Student: This site mixes oily surface with charge: a tryptophan, a phenylalanine and methionines lie close to aspartates, arginines and a lysine. What can a binder place there that buries the oily parts without leaving charges badly matched? The target is a glycosyltransferase from Poaceae, the grass family, perhaps only one domain of it.
Target sequence: MQRPGVLIVLEEKFTGLAELLTKVATDDGTVIITSVNEAWARLGSLLDLFLASFKNGEGIAHLLNHTLIIAMDTITLARCEAVHPHCYLHEVTSANVSSANRFMTKSYLELIWARLEVPQHILQLGYNYLSTDVDVMWLRNPFRYINLYTDMAMSTDGFNGNVDDLKNVGNGGFYYIRSTNRTVEMLKRWRAARSQFPSAHDQGVLNEIKADLAAGELQIKFVFLETTLFDGFCQFHGEMDKVCTMHAICCIGLENKVHDLRNLAADWKNYTSVASMEKRTGKHRWTPPNRCKASMRQH
The binder is a 77-residue minibinder of four helices.
Starting binder sequence: SEEDEIKKEIKKAFKKLKKKYPKYKKKLKKAEKILLKILKHPDNSFDGFSDFDYYLYLLMDEKQRKQFFSFFFSFFF

The predicted pose of the binder on its target:
Amino acid sequence: MQRPGVLIVLEEKFTGLAELLTKVATDDGTVIITSVNEAWARLGSLLDLFLASFKNGEGIAHLLNHTLIIAMDTITLARCEAVHPHCYLHEVTSANVSSANRFMTKSYLELIWARLEVPQHILQLGYNYLSTDVDVMWLRNPFRYINLYTDMAMSTDGFNGNVDDLKNVGNGGFYYIRSTNRTVEMLKRWRAARSQFPSAHDQGVLNEIKADLAAGELQIKFVFLETTLFDGFCQFHGEMDKVCTMHAICCIGLENKVHDLRNLAADWKNYTSVASMEKRTGKHRWTPPNRCKASMRQH
Amino acid sequence: SEEDEIKKEIKKAFKKLKKKYPKYKKKLKKAEKILLKILKHPDNSFDGFSDFDYYLYLLMDEKQRKQFFSFFFSFFF
Repeated sequence: MQRPGVLIVLEEKFTGLAELLTKVATDDGTVIITSVNEAWARLGSLLDLFLASFKNGEGIAHLLNHTLIIAMDTITLARCEAVHPHCYLHEVTSANVSSANRFMTKSYLELIWARLEVPQHILQLGYNYLSTDVDVMWLRNPFRYINLYTDMAMSTDGFNGNVDDLKNVGNGGFYYIRSTNRTVEMLKRWRAARSQFPSAHDQGVLNEIKADLAAGELQIKFVFLETTLFDGFCQFHGEMDKVCTMHAICCIGLENKVHDLRNLAADWKNYTSVASMEKRTGKHRWTPPNRCKASMRQH
Repeated sequence: SEEDEIKKEIKKAFKKLKKKYPKYKKKLKKAEKILLKILKHPDNSFDGFSDFDYYLYLLMDEKQRKQFFSFFFSFFF
């Protein structure tokens, strides 16, 4: 009898994940995932806005059934279980991540890179995934614009006009990966490349190596999502009749994110409450994300 | 404190960058300021580096960003 291989070891490390994915995944084997910490998950914070955006979005409330929230500590898990049916605990074993993790500390970097551990296992189990941060408001169905032949689709903070151009700087807060043997290997190489840039974050490392991943033997097909559809505070378009998601990036401070996203949630609710003809009048506008914009200014 | 140590390492790395790439010393000064501003917000999310990456994208061309990334993120851990 042959001994169990890598799949048995991964099942032991990620207890219960395989069974959970059979319940959460879409019919085509895709799961929406987000990693959250306590600050983002607490009452009245980003997680509440994120979940509400699906309920208020156009025809997307059902996508919450396919959303797995990865809680990075037990306090966050308890909050997740109070507000969502699909929660999975992933504690980082090499660092204390239950306390405040100050930007650029070793524990902060361990947390950032640990967010790739569950997704790597999801791909190895044969599931596609869409990763989203909870400071992304979901307004319309983004899967309409994700080509199933793409290996990896990434949002950008500033889209350069060409979806195929590797010069686009990809954003790790919203991206899709199709599960293949090539993308399983791609994710392994992404995580391994951390050793070349030991103080760098996952997004930065991917942007450094993506040209090699595309040109090398893996031939990874990258697509970059245009900002008129996958909008954000960096390159803000504000086209309510087109937008799929709104990302509160280019925003220093959790309080500024929450403030400006509450305004956007209210604006969207007003916009979706009126007849289609009134929507086309152009009367409905976003409240500008001015606290986030101001947070990025230098004096 | 841990913040003070990181702040010291950031300043040290930017000092070396300004010496190595004097042509964009002013751009490096701006980049240092925004990174230190992000450091002051301990409740900052997973997005701190993403905000910094986009600020560099606006401030620098592709060659300058690659030089920055290779030096800065290899240097101080």

Tutor: We change it step by step, judging each mutant against the working design, the best so far. Everything here, structures and outcomes alike, is a plausible but untested prediction from a structural model.

Student: First, Ser45→Asp with Asp47→Asn, in the loop before helix 3. Ser45 packs against target Trp40, and its backbone hydrogen-bonds to target Tyr108. Asp47 forms a salt bridge with target Lys257 but sits near target Asp133 and Asp135. Does this mutant lose affinity for the target?

Tutor: Yes, predicted affinity is lost, by a large margin. Asp45 keeps only the backbone hydrogen bond, while Asn47 packs on Trp40 and gives up the salt bridge. Some helix 1 packing goes too. These contacts don't fully explain so big a fall. The working design is unchanged.

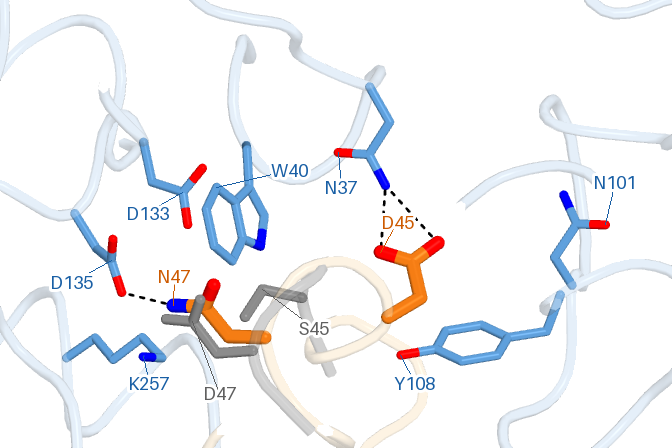
Ser45→Asp and Asp47→Asn, old side chains gray and new ones orange, with target Asn37, Trp40, Asn101, Tyr108, Asp133, Asp135 and Lys257 in blue. These views use one predicted model apiece and draw its polar contacts as dashes; the text goes by what most predictions agree on, which may be fewer bonds.

Student: Next, Lys37→Glu with Asp47→Pro. Lys37, in helix 2, packs on target Ile252, and its side chain hydrogen-bonds to the backbone of target Ser295 and Arg297. Asp47 has the contacts we just discussed. True or false: this pair would boost the binder's affinity for the target.

Tutor: False; predicted affinity goes down, and heavily. The model finds no dependable placement for this mutant, so there are no new contacts to read. Reversing the charge at 37 probably forfeits lysine's hydrogen bonds, though the proline may matter as well. Neither replacement is kept.

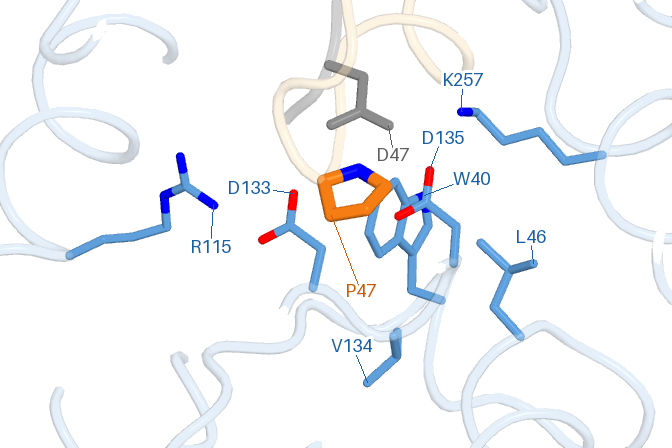
Asp47→Pro, laid onto the earlier design's pose, with target Trp40, Leu46, Arg115, Asp133, Val134, Asp135 and Lys257.

Student: Evaluate the effect of Ile38→Gln plus Gly48→His. Ile38, in helix 2, packs on target Phe103 and Ile252. Gly48, at the start of helix 3, only just reaches target Phe103 and Tyr108.

Tutor: Predicted affinity decreases sharply, again without a trustworthy pose. A likely contributor is polar glutamine replacing an oily side chain between two oily target residues. The working design stands.

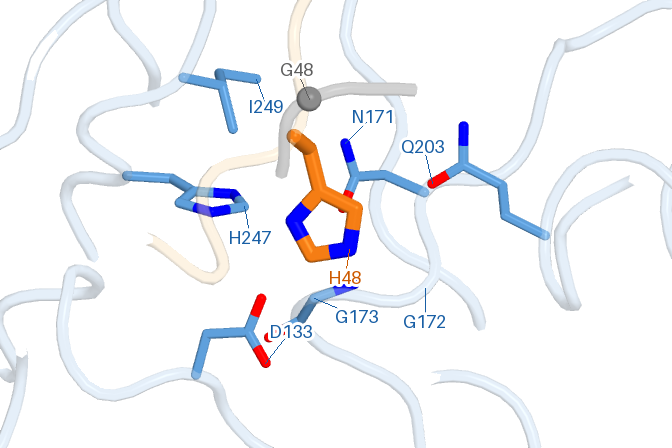
Gly48→His, laid onto the earlier design's pose, with target Asp133, Asn171, Gly172, Gly173, Gln203, His247 and Ile249.

Student: Now four together: Glu3→Lys, Lys37→Asp, Phe69→Met and Phe72→Tyr. Glu3, in helix 1, packs on target Arg102 and forms a salt bridge with it. Lys37 is as before. In helix 4, Phe69 packs on target Phe197, Ala200, Gly204, Val205 and Glu208, and Phe72 on target Met104. Does the mutant lose affinity?

Tutor: Yes, a large loss is predicted, and the binder's position can't be modelled with confidence. Lys3 would probably face Arg102 with a like charge, but the four effects can't be separated. All four are dropped.

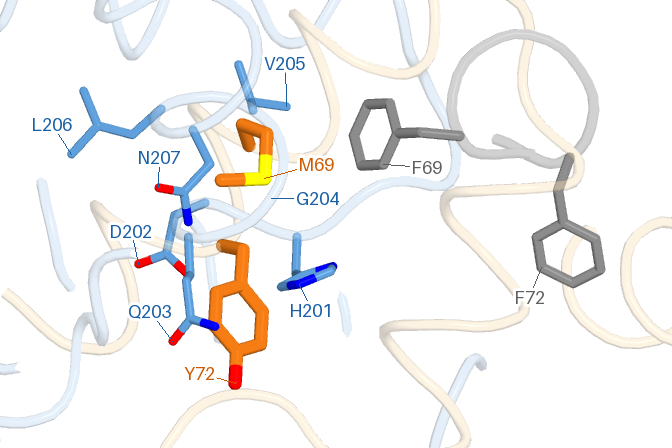
Phe69→Met and Phe72→Tyr, laid onto the earlier design's pose, with target His201, Asp202, Gln203, Gly204, Val205, Leu206 and Asn207.

Student: True or false: Lys30→Ser, Pro42→Val, Ser45→Lys and Phe49→Asp together would boost affinity. Lys30, in helix 2, makes a backbone hydrogen bond to target Gln298. Pro42, in the loop, packs on target Arg102. Ser45 touches target Trp40 and Tyr108. Phe49, in helix 3, packs on target Phe103, Met104, Tyr108, Leu109 and His201.

Tutor: False; predicted affinity falls a long way, and no contacts can be assigned reliably. Asp49 likely hurts by placing a charge where an aromatic ring met a largely oily surface. The working design remains the same.

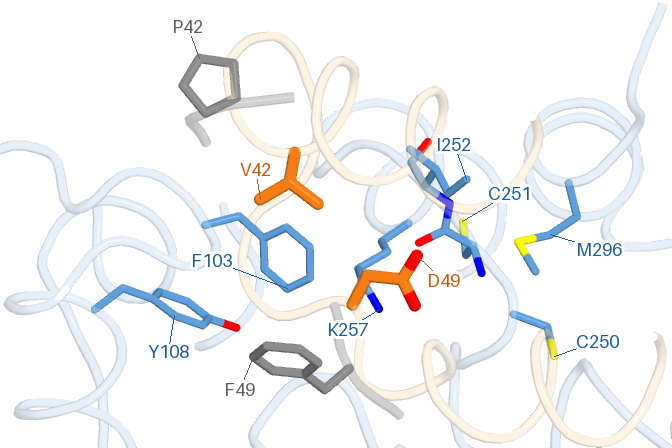
Pro42→Val and Phe49→Asp, laid onto the earlier design's pose, with target Phe103, Tyr108, Cys250, Cys251, Ile252, Lys257 and Met296.

Student: Evaluate Asp43→Ser with Tyr54→Gln. Asp43, in the loop, packs on target Leu254, near the like-charged target Glu255. Tyr54, in helix 3, packs on target Asp157, Cys234 and Cys250.

Tutor: Predicted affinity decreases, though less drastically than in the earlier mutants. Ser43 still packs on Leu254. Gln54 keeps all three of tyrosine's neighbors, adds target Ile249, and hydrogen-bonds through its side chain to the backbone of Cys250. On contacts alone this looks sound, so the loss is unexplained. We don't adopt it.

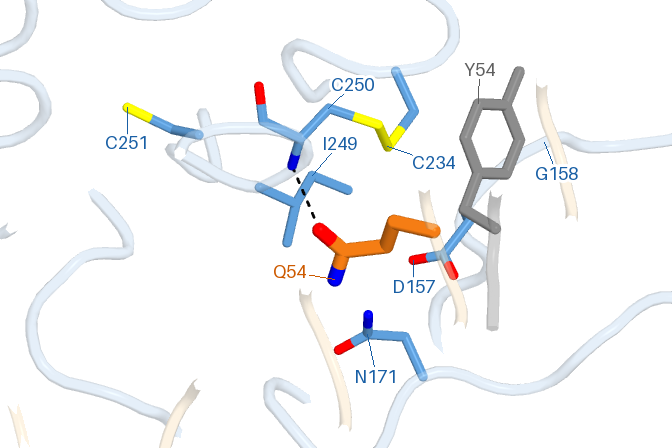
Tyr54→Gln, with target Asp157, Gly158, Asn171, Cys234, Ile249, Cys250 and Cys251.

Student: Same position, different residue: Tyr54→Ser, alongside Glu3→Gln. The old Tyr54 packs on target Asp157, Cys234 and Cys250; Glu3 has its salt bridge to target Arg102. Does this mutant lose affinity?

Tutor: No, it is predicted to gain affinity, clearly. Ser54 hydrogen-bonds to Asp157 and still packs on Cys250. Gln3 stays on Arg102, with a hydrogen bond in place of the salt bridge. A small polar side chain may suit the spot beside Asp157, but the pair arrived together, so neither earns sole credit. Both Gln3 and Ser54 join the working design.

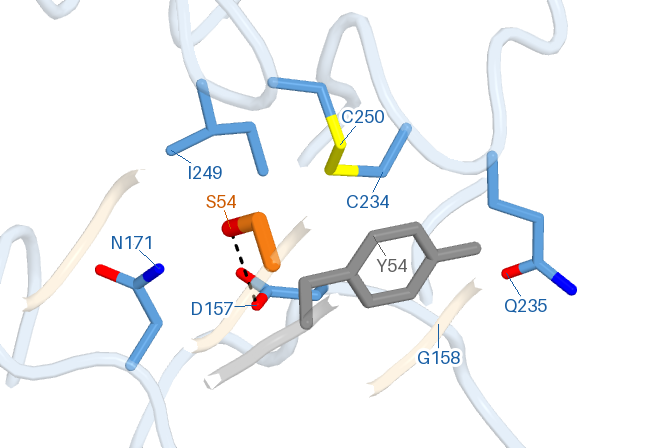
Tyr54→Ser, with target Asp157, Gly158, Asn171, Cys234, Gln235, Ile249 and Cys250.

Student: True or false: adding Lys30→Ile, Asp51→Phe, Glu62→Ala and Phe76→His would boost affinity. Lys30 now packs on target Gln298. Asp51, in helix 3, has a salt bridge with target Lys257. In helix 4, Glu62 packs on target Lys167, and Phe76 packs on target Met104 with a backbone hydrogen bond to target Ser199.

Tutor: False; a large drop is predicted. Ile30 still packs on Gln298, and Phe51 covers target Cys250, Cys251, Ile252 and Met296. Ala62 has no steady contact, and His76 shifts to target Pro198. Losing Asp51's opposite charge to Lys257 may outweigh the new packing. The working design is untouched.

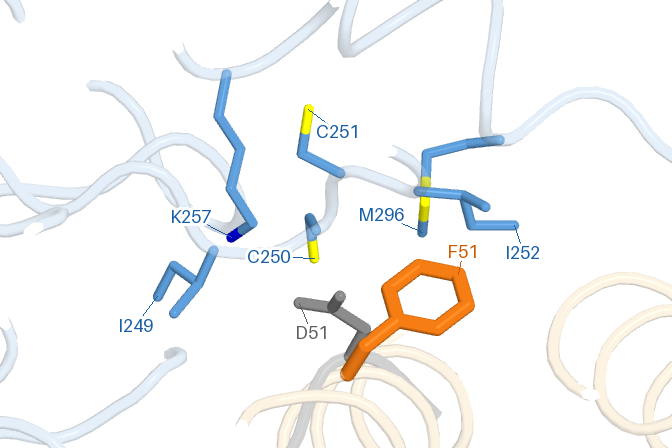
Asp51→Phe, with target Ile249, Cys250, Cys251, Ile252, Lys257 and Met296.

Student: Evaluate Ala31→Thr, Phe46→Met, Asp47→Glu and Glu62→Trp. Ala31, in helix 2, has no steady contact. Phe46, in the loop, packs on target Val36, Asn37, Trp40, Leu111, Ile112 and Arg115, with a backbone hydrogen bond to target Tyr108. Asp47 packs on target Trp40 and bridges to target Lys257. Glu62 packs on target Lys167.

Tutor: Predicted affinity decreases greatly. Met46 reaches only Val36, Asn37 and Arg115. Glu47 keeps Trp40 but trades Lys257 for a salt bridge with Arg115. Trp62 stays on Lys167, and Thr31 touches nothing steadily. Methionine, lacking the aromatic ring, probably covers this oily patch less well. None of the four is kept.

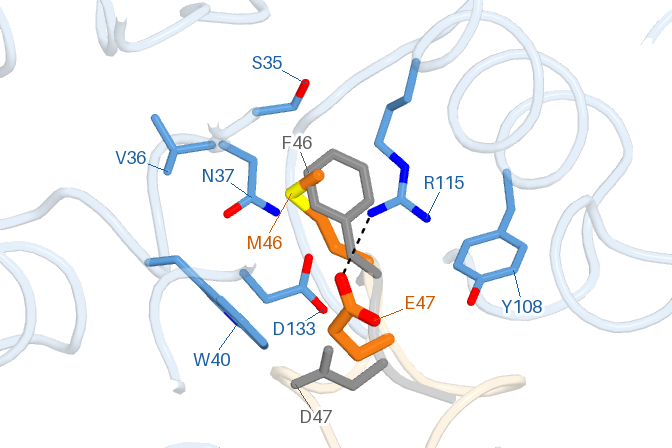
Phe46→Met and Asp47→Glu, with target Ser35, Val36, Asn37, Trp40, Tyr108, Arg115 and Asp133.

Student: Ser45→Asp and Asp47→Asn return, now with Ile38→Met and Tyr55→Phe. Ser45 hardly meets target Trp40 and Tyr108 in this background, and Asp47 still bridges to target Lys257. Ile38 packs on target Phe103 and Ile252. Tyr55, in helix 3, packs on target Met296 and hydrogen-bonds to target Gln298. Does affinity drop?

Tutor: No, affinity is predicted to be preserved. Met38 keeps both of isoleucine's neighbors. Phe55 keeps Met296 but loses the hydrogen bond. Asn47 packs on Trp40 and hydrogen-bonds to target Asp133. Asp45 now forms its own salt bridge with Lys257, which may make up for the one given up at 47. With no gain, the working design stays put.

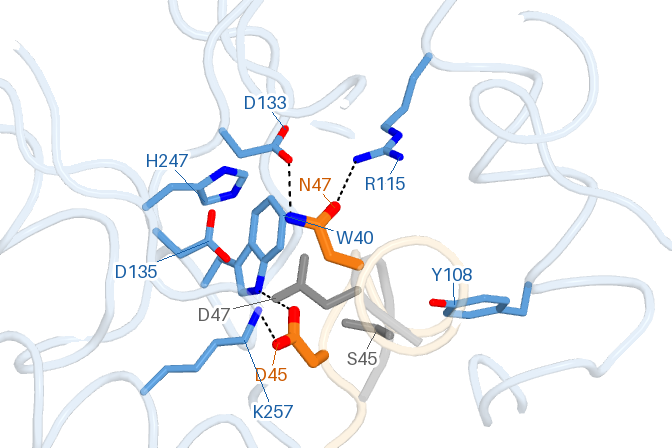
Ser45→Asp and Asp47→Asn, with target Trp40, Tyr108, Arg115, Asp133, Asp135, His247 and Lys257.

Student: True or false: Ile10→Pro, Leu39→Val, Phe49→Leu and Ser54→Thr would boost affinity. Ile10, in helix 1, packs on target Met104, and Leu39, in helix 2, on target Phe103. Phe49 covers target Phe103, Met104, Tyr108, Leu109 and His201. Ser54 hydrogen-bonds to target Asp157 and packs on target Cys250.

Tutor: False; predicted affinity goes down markedly. Pro10 has no steady contact, while Val39 holds on to Phe103. Leu49 loses only Leu109, and Thr54 keeps its hydrogen bond but leaves Cys250 for Cys234. Proline inside a helix is a likely culprit, though not an isolated one. All four are set aside.

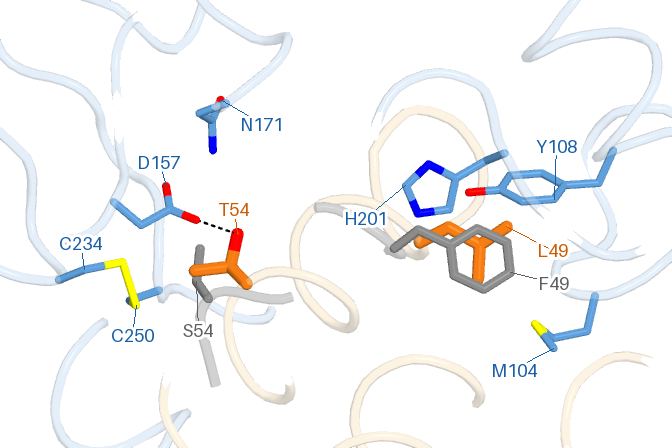
Phe49→Leu and Ser54→Thr, with target Met104, Tyr108, Asp157, Asn171, His201, Cys234 and Cys250.

Student: Evaluate Phe69→Leu with Phe73→Gln, both in helix 4. Phe69 packs on target Phe197, Ala200, Gly204 and Glu208. Phe73 packs on target Ser199, Ala200 and His201, and its backbone hydrogen-bonds to Ser199.

Tutor: A large decrease is predicted. Leu69 only grazes Glu208, and Gln73 moves to Phe197 while keeping the backbone bond. The likely cost is lost aromatic surface. The working design keeps both phenylalanines.

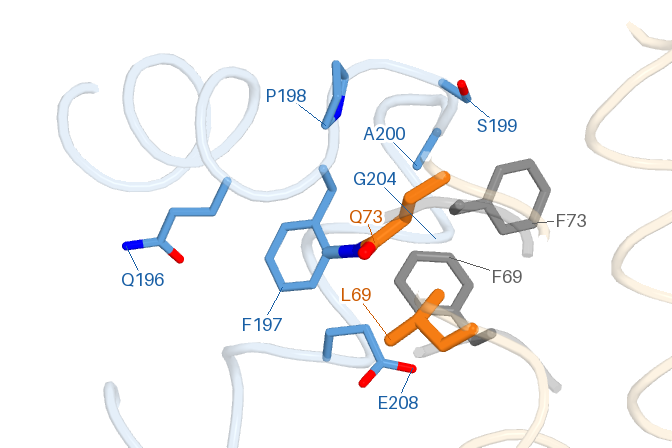
Phe69→Leu and Phe73→Gln, with target Gln196, Phe197, Pro198, Ser199, Ala200, Gly204 and Glu208.

Student: Now Phe46→Asn, Phe49→Tyr, Ser70→Thr and Phe72→Trp. Phe46 and Phe49 have the broad packing already described. In helix 4, Ser70 barely meets target Glu208, and Phe72 packs on target Met104. Does the mutant lose affinity?

Tutor: Yes, a severe loss is predicted. Asn46 retains only the backbone hydrogen bond to target Tyr108. Tyr49 keeps all five of phenylalanine's neighbors, but Thr70 and Trp72 make no steady contact. Small, polar Asn46 probably can't replace the packing of an aromatic ring. Nothing carries forward.

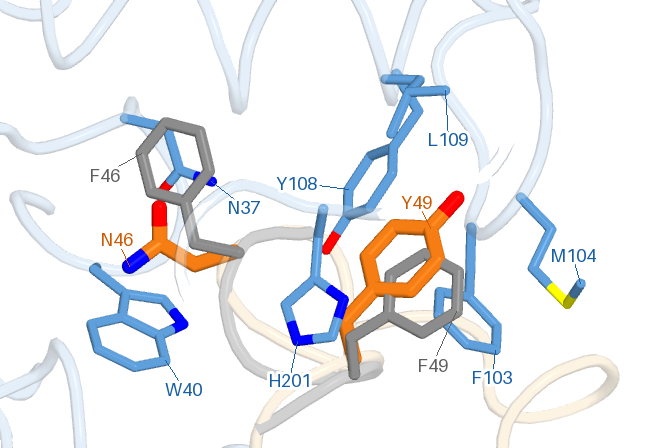
Phe46→Asn and Phe49→Tyr, with target Asn37, Trp40, Phe103, Met104, Tyr108, Leu109 and His201.

Student: Target Arg115 lies beside Phe46, so a negative charge could pair with it. True or false: Phe46→Glu with Glu62→Gln would boost affinity. Glu62 packs on target Lys167.

Tutor: False; predicted affinity goes down, plainly but not drastically. Glu46 does form the salt bridge with Arg115 and hydrogen-bonds to target Asn37, yet it no longer packs on target Val36, Trp40, Leu111 or Ile112. Gln62 stays on Lys167. The charge pairing seemingly doesn't repay the lost oily contact. Phe46 stays.

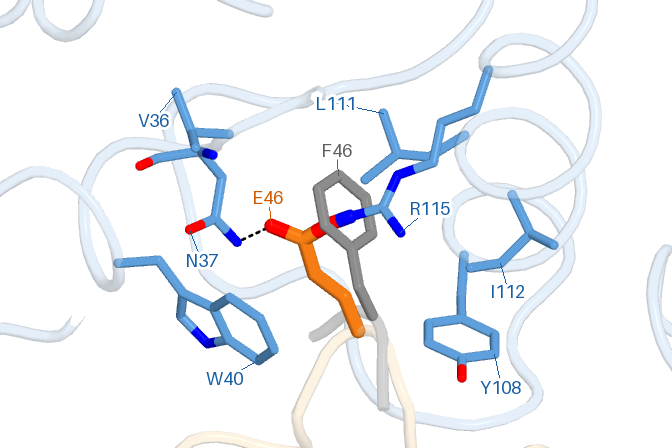
Phe46→Glu, with target Val36, Asn37, Trp40, Tyr108, Leu111, Ile112 and Arg115.

Student: Evaluate Lys30→Arg plus Lys37→Pro, both in helix 2. Lys30 packs on target Gln298. Lys37 packs on target Ile252 and hydrogen-bonds to the backbone of target Ser295 and Arg297.

Tutor: Predicted affinity decreases strongly. Arg30 scarcely meets target His299, and Pro37 has no steady contact. Proline can't make lysine's side-chain hydrogen bonds and tends to disturb helices, so it is a reasonable suspect. Both lysines remain.

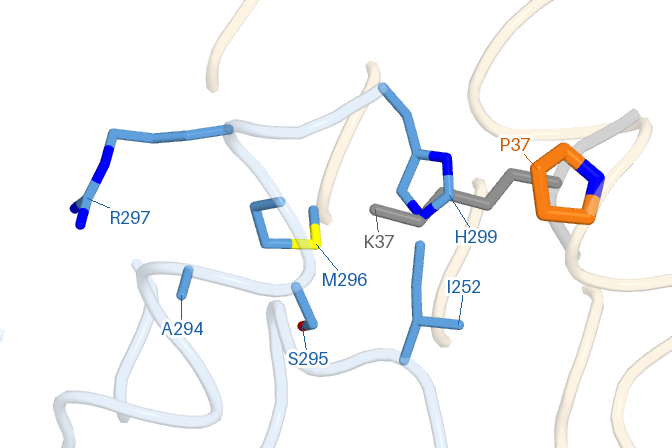
Lys37→Pro, with target Ile252, Ala294, Ser295, Met296, Arg297 and His299.

Student: Now helix 3: Ser50→Ile, Asp53→Phe, Ser54→Tyr and Tyr57→Asn. Ser50 hydrogen-bonds to target Gln203, and Asp53 to target His201 and Gln203. Ser54 hydrogen-bonds to target Asp157, and Tyr57 packs on target Asp157 and Gly158. Does affinity suffer?

Tutor: Yes, by a wide margin in the prediction, and the modelled pose is too uncertain to interpret. Ile50 and Phe53 can't form the side-chain hydrogen bonds of the residues they replace, which probably contributes. The working design is retained.

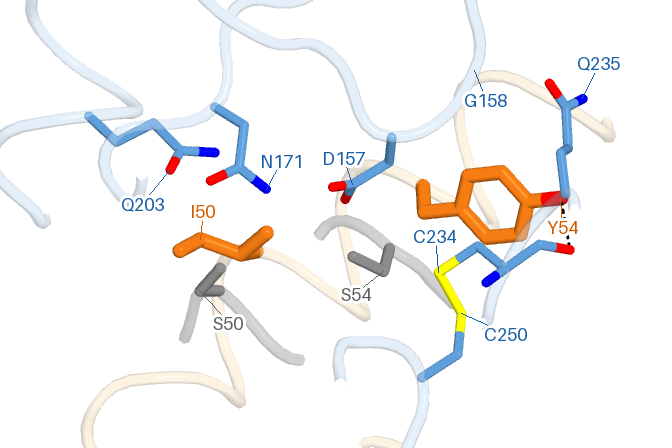
Ser50→Ile and Ser54→Tyr, laid onto the earlier design's pose, with target Asp157, Gly158, Asn171, Gln203, Cys234, Gln235 and Cys250.

Student: True or false: Ile10→Leu, Lys30→Asn, His41→Asn and Asp47→Asn would boost affinity. Ile10 packs on target Met104, and Lys30 on target Gln298. His41, in the loop, packs on target Ile252 and Gly253 and hydrogen-bonds to target Glu255. Asp47 packs on target Trp40 and bridges to target Lys257, near target Asp133 and Asp135.

Tutor: True, predicted affinity goes up, clearly. Leu10 and Asn30 keep their neighbors, and Asn47 keeps Trp40 without the salt bridge. Asn41 barely meets Glu255, but nearby Asn44 now packs on Gly253 and hydrogen-bonds to the backbone of target Leu254. Removing the negative charge beside Asp133 and Asp135 may help, though no single replacement can claim the gain. All four enter the working design.

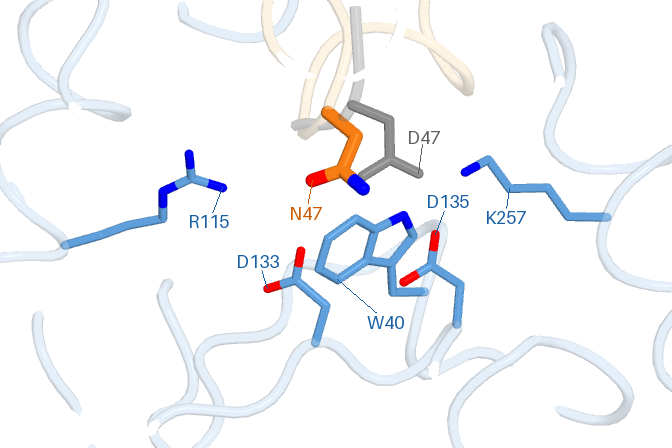
Asp47→Asn, with target Trp40, Arg115, Asp133, Asp135 and Lys257.

Student: Which design comes out best overall?

Tutor: This last one, with Gln3, Leu10, Asn30, Asn41, Asn47 and Ser54. It is predicted to be far better than the start.
Final binder sequence: SEQDEIKKELKKAFKKLKKKYPKYKKKLKNAEKILLKILKNPDNSFNGFSDFDSYLYLLMDEKQRKQFFSFFFSFFF

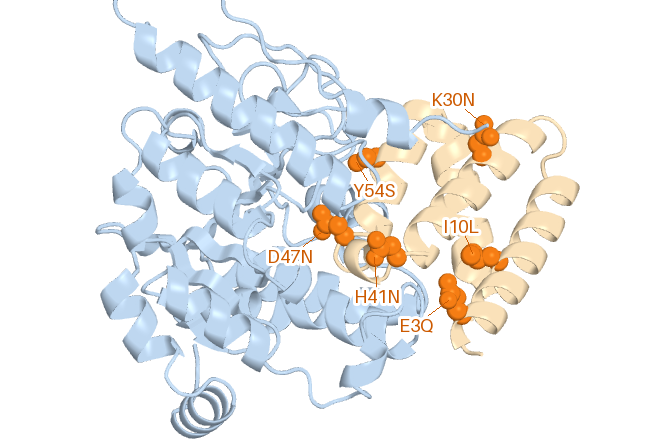
The whole final complex, target pale blue and binder pale orange, with the side chains that differ from the start as orange spheres.

Student: So what does this target want from a binder?

Tutor: The predictions favor aromatic side chains at 46, 49, 69 and 73. Phe46 spans target Val36, Trp40 and Leu111, and methionine, asparagine and glutamate there all appear in losing mutants. Phe49 covers target Phe103 and Met104; aspartate and leucine fare badly in company, while tyrosine keeps the contacts but is never tested alone. Position 38 wants an oily residue: methionine is tolerated, whereas glutamine appears in a losing pair.

Student: And the polar positions?

Tutor: Keep Lys37, since glutamate, aspartate and proline all accompany large losses. Ser50 and Asp53 serve target Gln203 and His201, and Asp51 pairs with target Lys257. At 54, small serine beside target Asp157 looks best, while glutamine, threonine and tyrosine all sit in losing mutants. At 47, neutral asparagine can work, but its outcome varies with its partners.

Student: What should a designer avoid?

Tutor: Proline within helices 1 and 2, polar or charged swaps in the oily patches, and probably a positive charge at 3, facing target Arg102. Most replacements were tested in groups, so these are leanings, not isolated effects, and whether any of these designs really binds is unknown.